# Side-chain substitutions at a nanobody interface with AlkB

A histidine on a loop near the C terminus marks this site on the alpha-ketoglutarate-dependent dioxygenase AlkB from Mycobacteriales. The site consists mostly of loops, with several prolines and aspartates. All structures and binding effects described here are computed predictions, and none is an experimental measurement.

Target sequence: MKPSSSSSAGVPGLEVALDVISPELSARVRAHLMNEDRHHVSEIITDSERHLAPRLTSSYSDAPLSLDGMQRSLPWTDSLAQVRDVVARRFDAHFNYALANLYRDRADHTGWHCDKASLHEPGSKIAIVSFGATRSLEVRPLAGGVTSRFELIDSSVALMDLNMQQTHEHRIPPERRETNSRLSITLREIIILPKYLNHSDQPSS

Starting nanobody: EVQLVESGGGLVQAGGSLRLSCVASGITIRRKYMAWYRQPPGNERDWVATIYRSLTDYADSVKGRFTVSRDNAKNTLYLQMNSLEPEDTATYYCWDYVHKIWGQGTLVTVSS

Co-folded model of the target and the binder:
Amino acid sequence: MKPSSSSSAGVPGLEVALDVISPELSARVRAHLMNEDRHHVSEIITDSERHLAPRLTSSYSDAPLSLDGMQRSLPWTDSLAQVRDVVARRFDAHFNYALANLYRDRADHTGWHCDKASLHEPGSKIAIVSFGATRSLEVRPLAGGVTSRFELIDSSVALMDLNMQQTHEHRIPPERRETNSRLSITLREIIILPKYLNHSDQPSS
Amino acid sequence: EVQLVESGGGLVQAGGSLRLSCVASGITIRRKYMAWYRQPPGNERDWVATIYRSLTDYADSVKGRFTVSRDNAKNTLYLQMNSLEPEDTATYYCWDYVHKIWGQGTLVTVSS
């Protein structure tokens, strides 16, 4: 018996839903995107310092986009386009961009942050779609208070609104025990600016 | 199945104009990233112009002379080419970014 869907009780603007992605679709995504060669080491900038992100990344979109510090996005794969469409229908949302994060082992992580609301179309949602090993999503109020903890299991979606990015920060902490790889696909609807377009000189046939 | 069919190429004198068309089938091009590329004889394909939603962008060599546009009702992408130069001689291709589909191309020859 699969776990029932869980709620985001106590965190306004966060919903966690289980079993959103079918087992067949999850297997197709994992077959292609759990491969480290599909992703790159990225830089992150904190307080004007550059650091290598403690995970691998790649991005996907309807257009060749380069956001700050990210490699140029690729076209959607068939399986990612299906994930996008399933999640969009399930939550009555629209997405034009995906960031893939591959957490190779227990040490890979994402630190405390808020997603940049100004990057996104007003009223849009951010969907974290999870594949592979379970990792924890930790969420805490910026104003202080209790940290909430959610398990991100295979085929689940954590759906966040933009207001949450103004009131709470979130992270994927390192795990204390050995764990297999986790892939997340974070779906967004971003405001496309001319400076983000990074046209290819020669796309492969 | 997605198909792109270019037309409108031909022989034109330097300083002249041509309008290329790319009719799409199997997809709706509205709001999509669509581009024109060109392949000069004996060379690789070079990016020429892009349209994505309401945004347009151009290679430096064609800025001010070429205009990309689309007609959503006809599902057709256009390239208006003005003030043509011999260096614009190439086969012009329409490109669908998401499906990675090229058209068959249309030859433009600009004589001096």
């Amino acid at each position: 018996m699969k776990p029932s869907s869980s709620s985001s009780a106590g965190v306004p603007g966060l919903e966690v839903a289980l079993d959103v992605i079918s087992p067949e679709l999850s297997a197709r995504v994992r077959a292609h995107l759990m491969n480290e060669d599909r992703h790159h080491v990225s830089e992150i900038i904190t307080d004007s310092e550059r650091h290598l992100a403690p995970r691998l990344t790649s991005s996907y979109s309807d257009a060749p986009l380069s956001l700050d510090g990210m490699q140029r996005s690729l076209p959607w794969t068939d399986s990612l386009a299906q994930v996008r469409d399933v999640v969009a229908r399930r939550f009555d949302a629209h997405f034009n961009y995906a960031l893939a994060n591959l957490y190779r082992d227990r040490a890979d992580h994402t630190g405390w942050h808020c997603d940049k609301a100004s990057l996104h179309e007003p009223g849009s949602k951010i969907a974290i779609v999870s594949f592979g090993a379970t990792r924890s999503l930790e969420v805490r109020p910026l104003a202080g208070g209790v940290t909430s903890r959610f398990e991100l299991i295979d085929s689940s979606v954590a759906l966040m609104d933009l207001n949450m990015q103004q009131t709470h920060e979130h992270r994927i902490p390192p795990e204390r025990r050995e764990t297999n790889s986790r892939l997340s696909i974070t779906l967004r609807e971003i405001i496309i600016l001319p400076k983000y377009l990074n046209h290819s000189d020669q796309p492969s046939s | 199945e997605v198909q792109l069919v270019e037309s409108g190429g031909g022989l034109v004198q330097a300083g002249g104009s041509l309008r290329l068309s790319c009719v799409a089938s199997g997809i709706t091009i509205r709001r999509k990233y669509m581009a024109w590329y060109r392949q000069p004889p004996g060379n690789e394909r070079d990016w020429v112009a892009t349209i994505y939603r309401s945004l347009t962008d151009y290679a430096d060599s064609v800025k001010g002379r070429f205009t990309v546009s689309r007609d959503n009702a006809k599902n057709t992408l256009y390239l208006q080419m003005n003030s043509l130069e011999p260096e614009d001689t190439a086969t012009y291709y329409c490109w669908d970014y998401v499906h990675k589909i090229w058209g068959q191309g249309t030859l433009v020859t600009v004589s001096s």

Numbering is sequential along each chain, without an antibody scheme. Each design modifies the parent sequence, meaning the best nanobody so far, and is compared with it.

## 1. R53K + L55R + V98R

In CDR2, R53 grazes target H94 and N96, while L55 lies against target I192, P194 and L197. V98 in CDR3 touches target D62. Predicted affinity decreases. K53 and R98 form salt bridges with target E189 and D78, respectively, but these may not repay the loss of leucine's nonpolar contacts.

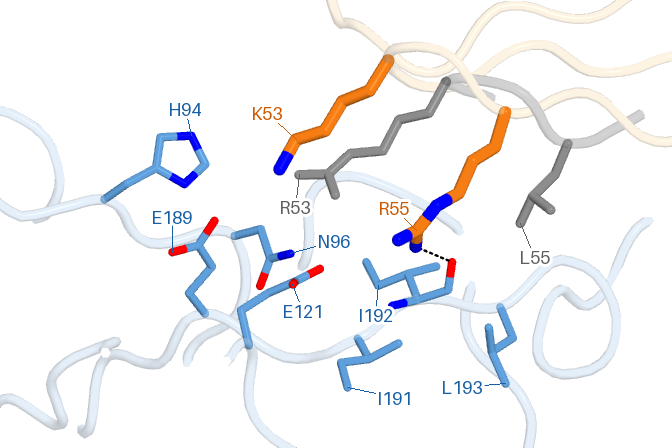
L55R and R53K near target N96, E189 and I192, with old side chains gray, new ones orange and target residues blue. Each close-up shows one of several predicted models, with close polar atoms joined by dashes; a bond that most other predictions lack is treated as absent in the text.

## 2. T50L + T56I + K100Q

In CDR2, T50 hydrogen-bonds to target H199 and T56 has no lasting partner. K100 in CDR3 rests on target P75. Predicted affinity increases greatly, making this the parent sequence. L50 meets target L197, Q100 still touches the proline, and binder Y52 and Y97 gain hydrogen bonds. Either nonpolar packing or removal of a positive charge could contribute.

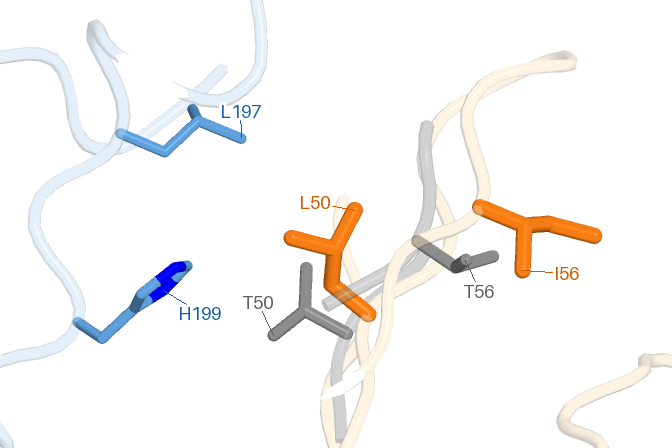
T50L and T56I with target L197 and H199.

## 3. Y52P + D57E + W95T

Y52 in CDR2 hydrogen-bonds to target D62 and touches target I192. D57 brushes target P194, and W95 in CDR3 skims target P64 and R72. The predicted effect is strongly negative, with no reliable binding geometry. Losing two aromatic rings may hollow out the binding surface, and proline may distort CDR2.

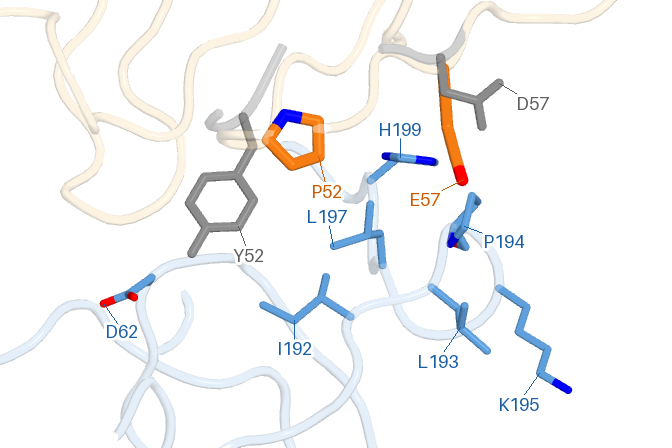
Y52P and D57E overlaid on the parent complex near target D62, I192 and P194.

## 4. L50T + I56T + H99N

L50 contacts target L197, whereas I56 and H99 make no persistent contact. The combination is predicted to be harmless but no better, so the parent sequence stays. T50 recovers its hydrogen bond to target H199. Since both threonines return at little cost, K100Q probably supplies much of the gain in design 2, although H99N clouds the comparison.

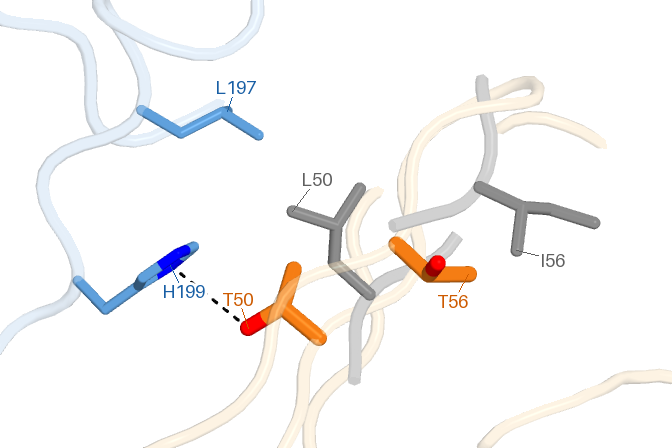
L50T and I56T with target L197 and H199.

## 5. Y33W + R53K + Y97S

Y33 in CDR1 touches target A63, P64 and L197, and R53 grazes target H94. Y97 in CDR3 nestles against target D62, A63, P64 and P75, hydrogen-bonding to the backbone of target S61, A63, S73 and L74. These substitutions are predicted to destabilize the complex severely, leaving its arrangement uncertain. Serine probably cannot bridge the two loops, and tryptophan may crowd the interface.

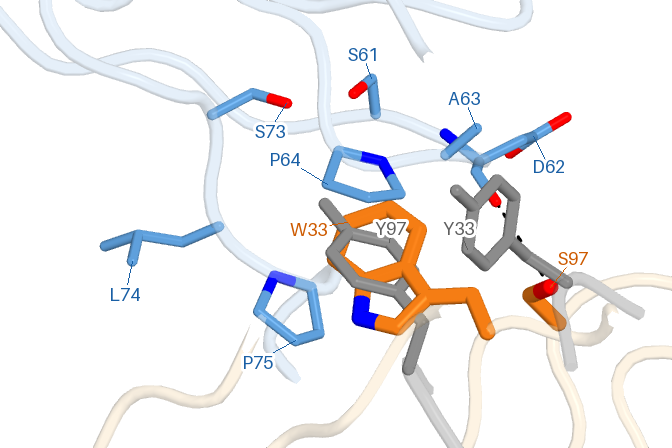
Y33W and Y97S near target A63, P64 and P75.

## 6. L50M + Y52M + V98F

L50 sits on target L197, Y52 engages target D62 and I192, and V98 only just reaches target P75. The set is expected to help and becomes the parent sequence. M50 keeps the leucine contact, M52 touches target A63 and I192, and F98 covers target D62. This packing may outweigh the lost tyrosine hydrogen bond, though no substitution can be credited alone.

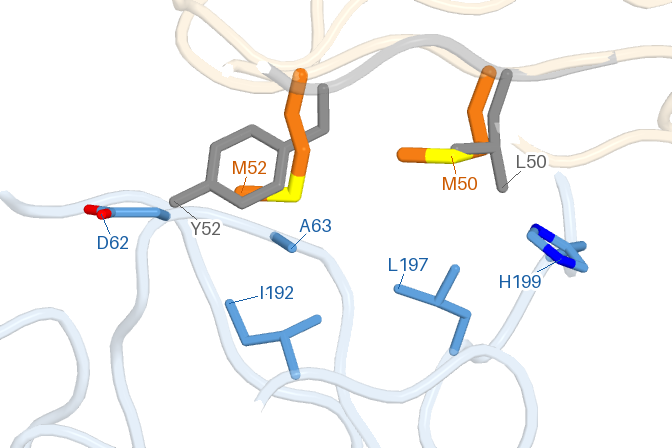
Y52M and L50M near target A63, I192 and L197.

## 7. Y33D + L55E + Y97W

Y33 lies against target A63 and P64, L55 touches target P194, and Y97 bridges the loops bearing target P64 and P75. Predicted affinity decreases sharply, and the nanobody cannot be placed with confidence. Carboxylates are probably costly to bury against prolines, while tryptophan may not fit the tyrosine's niche.

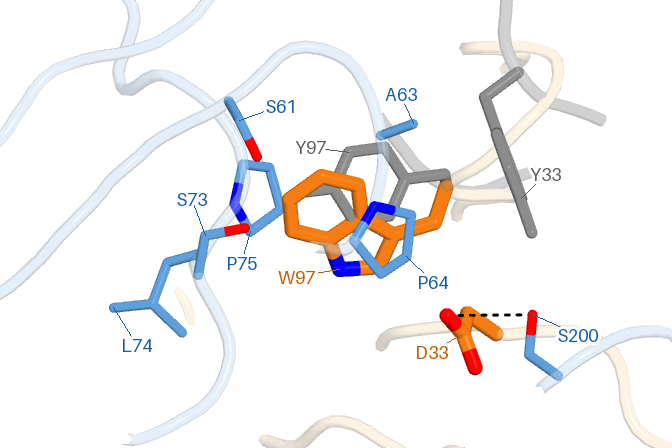
Y97W and Y33D near target A63, P64 and S73.

## 8. D57V + Y97R + F98Y

D57 rests on target P194, Y97 bonds to both target loops, and F98 covers target D62. The changes are predicted to be very harmful. No dependable structure emerges, but flexible, charged arginine is plausibly a poor substitute for a ring seated between prolines.

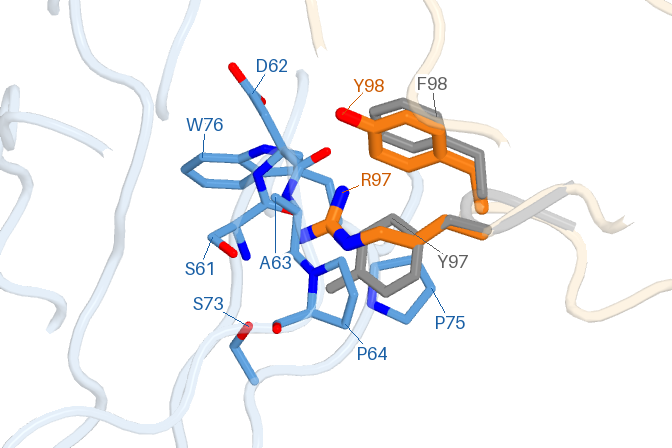
Y97R and F98Y overlaid on the parent complex near target D62, P64 and P75.

## 9. W95L + F98L + Q100Y

These CDR3 residues touch target P64, D62 and P75, respectively. Replacing them is expected to hurt badly, and the binding mode is unresolved. As in design 3, removing W95 may deprive CDR3 of support, although added bulk at binder position 100 could also matter.

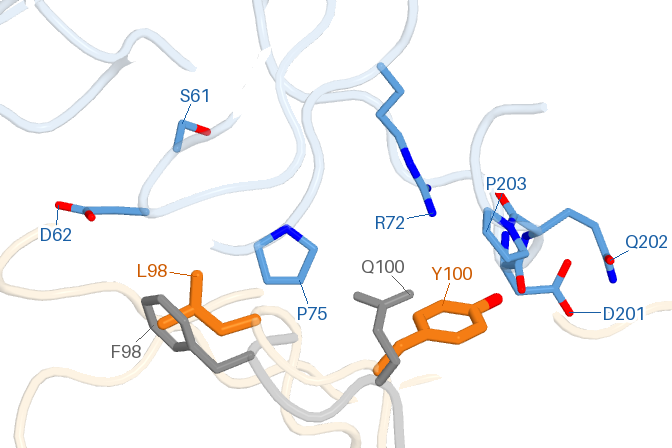
Q100Y and F98L overlaid on the parent complex near target D62 and P75.

## 10. M50F + Y97F + F98L

M50 contacts target L197, Y97 hydrogen-bonds to the target backbone, and F98 touches target D62. The predicted effect is negative. F50 extends to target H199 and L98 preserves the aspartate contact. F97 keeps the ring packing but loses the hydrogen bonds, making the missing hydroxyl a likely cause.

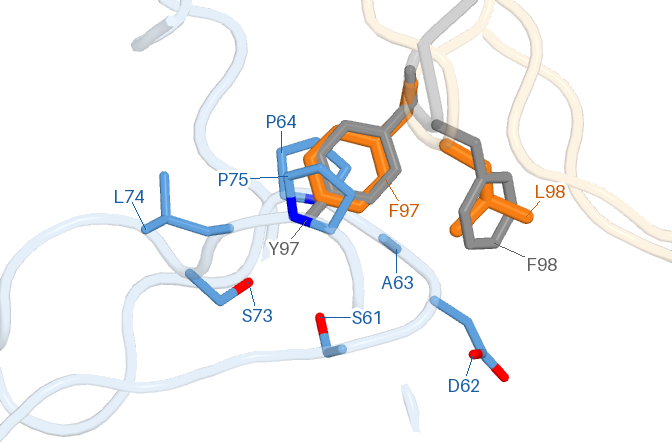
Y97F and F98L near target S61, D62 and S73.

## 11. M52Y + F98P

M52 lies against target A63 and I192, and F98 against target D62. The pair is predicted to stabilize the complex and is carried into the parent sequence. Y52 regains its hydrogen bond to target D62, while P98 merely grazes target P75. The restored bond may explain the gain, and proline may also stiffen CDR3 in a suitable shape.

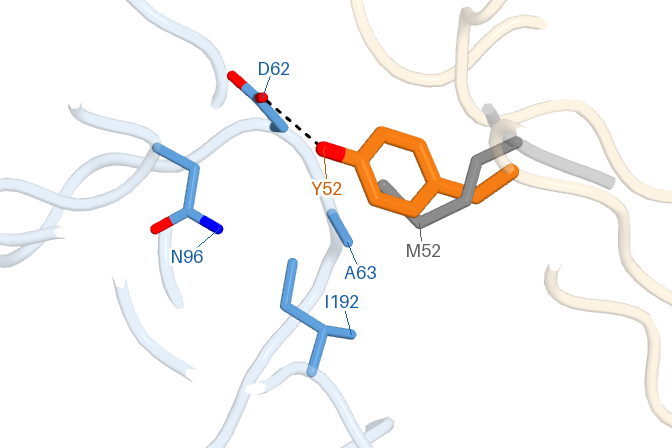
M52Y near target D62 and I192.

## 12. L55S + D57G + Y97F

L55 and D57 both touch target P194, while Y97 bonds to the two target loops. Predicted affinity decreases. S55 and G57 make no steady contact, and F97 again packs without hydrogen bonds. The recurrence supports a role for the hydroxyl, though uncovering target P194 may add to the cost.

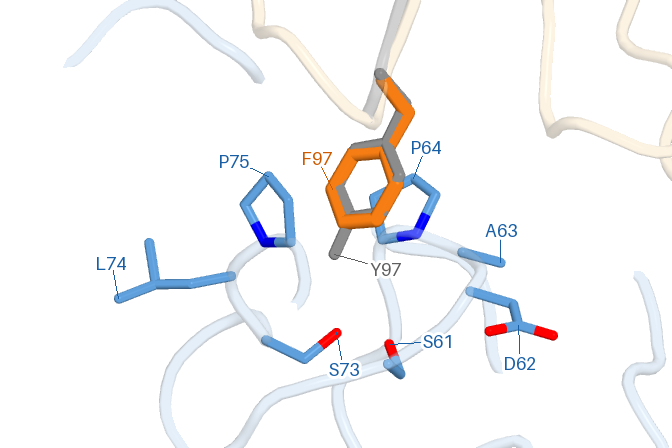
Y97F near target S61, A63, S73 and L74.

## 13. P98K + Q100K

P98 brushes target P75, and Q100 rests against it. The lysines are predicted to be highly harmful. K100 retains the proline contact, but K98 only skims target P75, W76 and D78. In the framework, binder Y37 leaves target H199 and binder D46 approaches target D201. Repulsion between those aspartates and a looser CDR3 may both contribute.

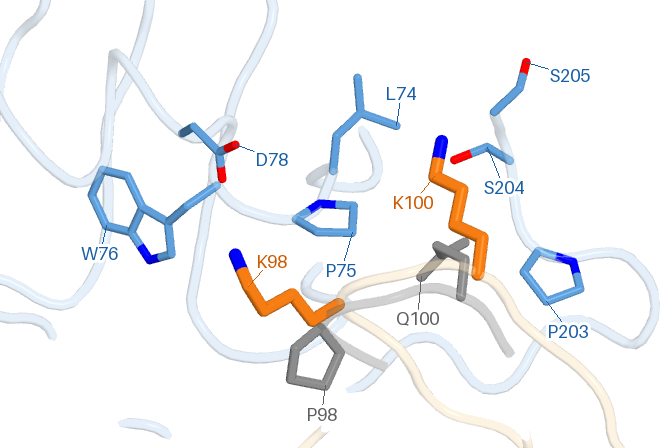
Q100K and P98K near target P75, W76 and D78.

## 14. M50T + D57E + Q100E

The original side chains meet target L197, P194 and P75, respectively. A large decrease in affinity is predicted. T50 switches to target H199 and both glutamates keep their proline contacts. Elsewhere, binder R45 loses its salt bridge to target D201 and binder W95 leaves target P64. Because threonine is tolerated in design 4, the glutamates are the likelier cause, perhaps through these indirect losses.

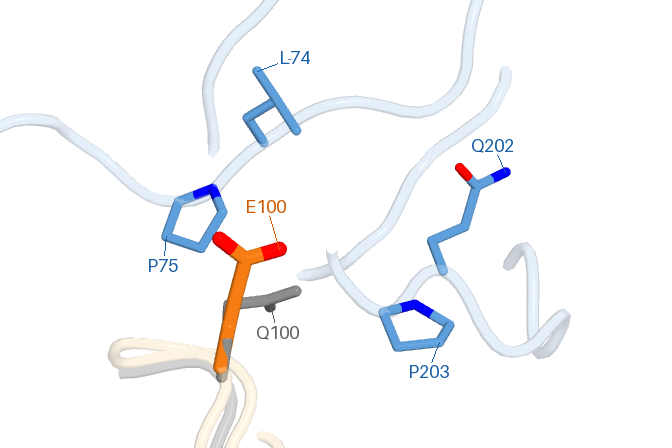
Q100E near target L74 and P75.

## 15. R53L + Y97N + Q100Y

R53 lightly touches target D62, Y97 spans the two target loops, and Q100 contacts target P75. The set is predicted to destabilize the complex greatly and yields no trustworthy geometry. Asparagine can hydrogen-bond but probably lacks the reach and flat surface of tyrosine. Q100Y, also present in design 9, may share responsibility.

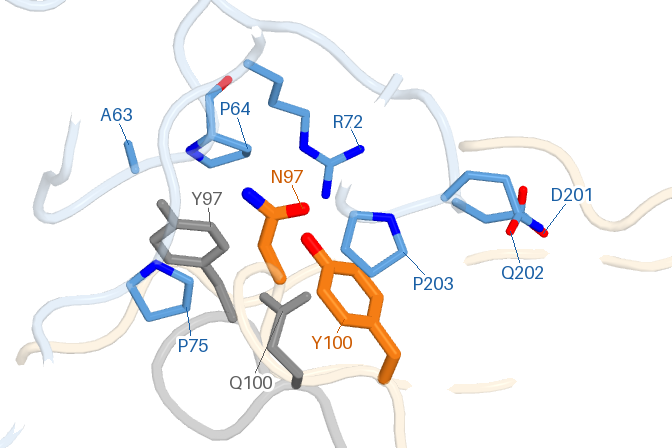
Y97N and Q100Y overlaid on the parent complex near target A63, P64 and P75.

## 16. M50T + P98V + Q100K

M50 lies on target L197, while P98 grazes target P75 and Q100 touches it more fully. The predicted effect is strongly negative. The nanobody shifts: T50 scarcely reaches target H199, V98 meets target D62, and K100 contacts target P75 and S205. Binder Y37 slides from target H199 and D201 to target S200 and P203. Q100K, shared with design 13, is a plausible contributor but is not tested alone.

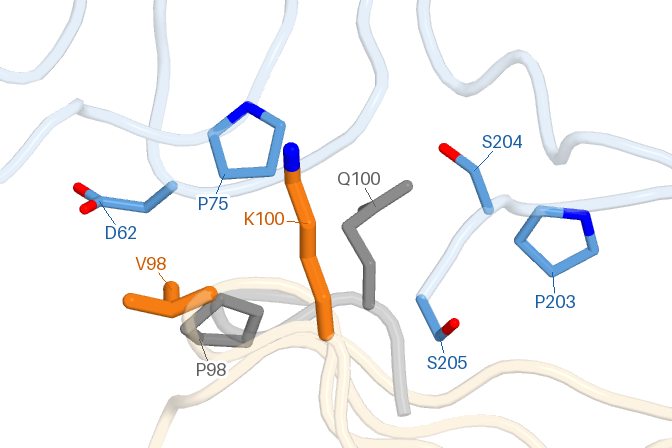
Q100K and P98V near target D62, P75 and S205.

## What the predictions favor

Design 11 is the best overall, with a confidently modelled interface and much higher predicted affinity than the starting nanobody. It carries T50M + T56I + V98P + K100Q.

Final sequence: EVQLVESGGGLVQAGGSLRLSCVASGITIRRKYMAWYRQPPGNERDWVAMIYRSLIDYADSVKGRFTVSRDNAKNTLYLQMNSLEPEDTATYYCWDYPHQIWGQGTLVTVSS

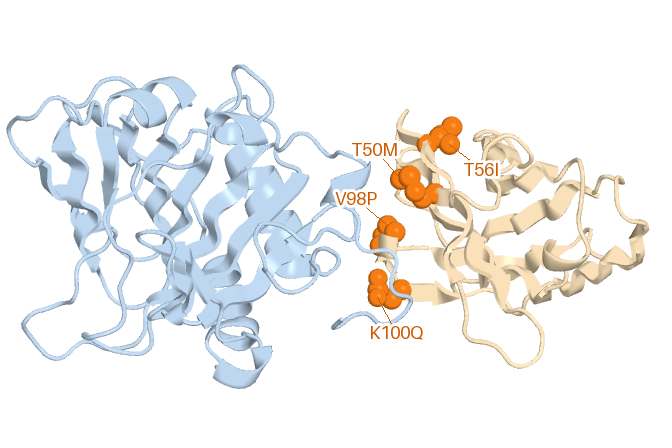
The whole final complex, with the target pale blue, the binder pale orange and side chains that differ from the start as orange spheres.

The predictions favor tyrosine at binder position 97, with its ring against target P64 and P75 and its hydroxyl available to the loop backbones. Every design replacing it fares worse, though always alongside other substitutions, and those with phenylalanine suffer least. Binder Y33 and W95 add aromatic packing at target P64, while binder Y52 joins a hydrogen bond to target D62 with packing on target I192.

Beside target P75, neutral glutamine appears preferable at binder position 100, although its direct contacts do not explain why. Proline suits binder position 98. Methionine or leucine at binder position 50 reaches target L197, but threonine can be tolerated. Binder L55 and D57 cover target P194, whereas binder I56 has no evident role. The framework also participates, with binder Y37 and W47 against target H199 and binder R45 paired with target D201.

The predictions argue against replacing binder Y97 or shrinking binder W95. Within the combinations tried, they also disfavor charged or very small side chains at binder position 55, positive charge at 98, and either charge or an aromatic ring at 100.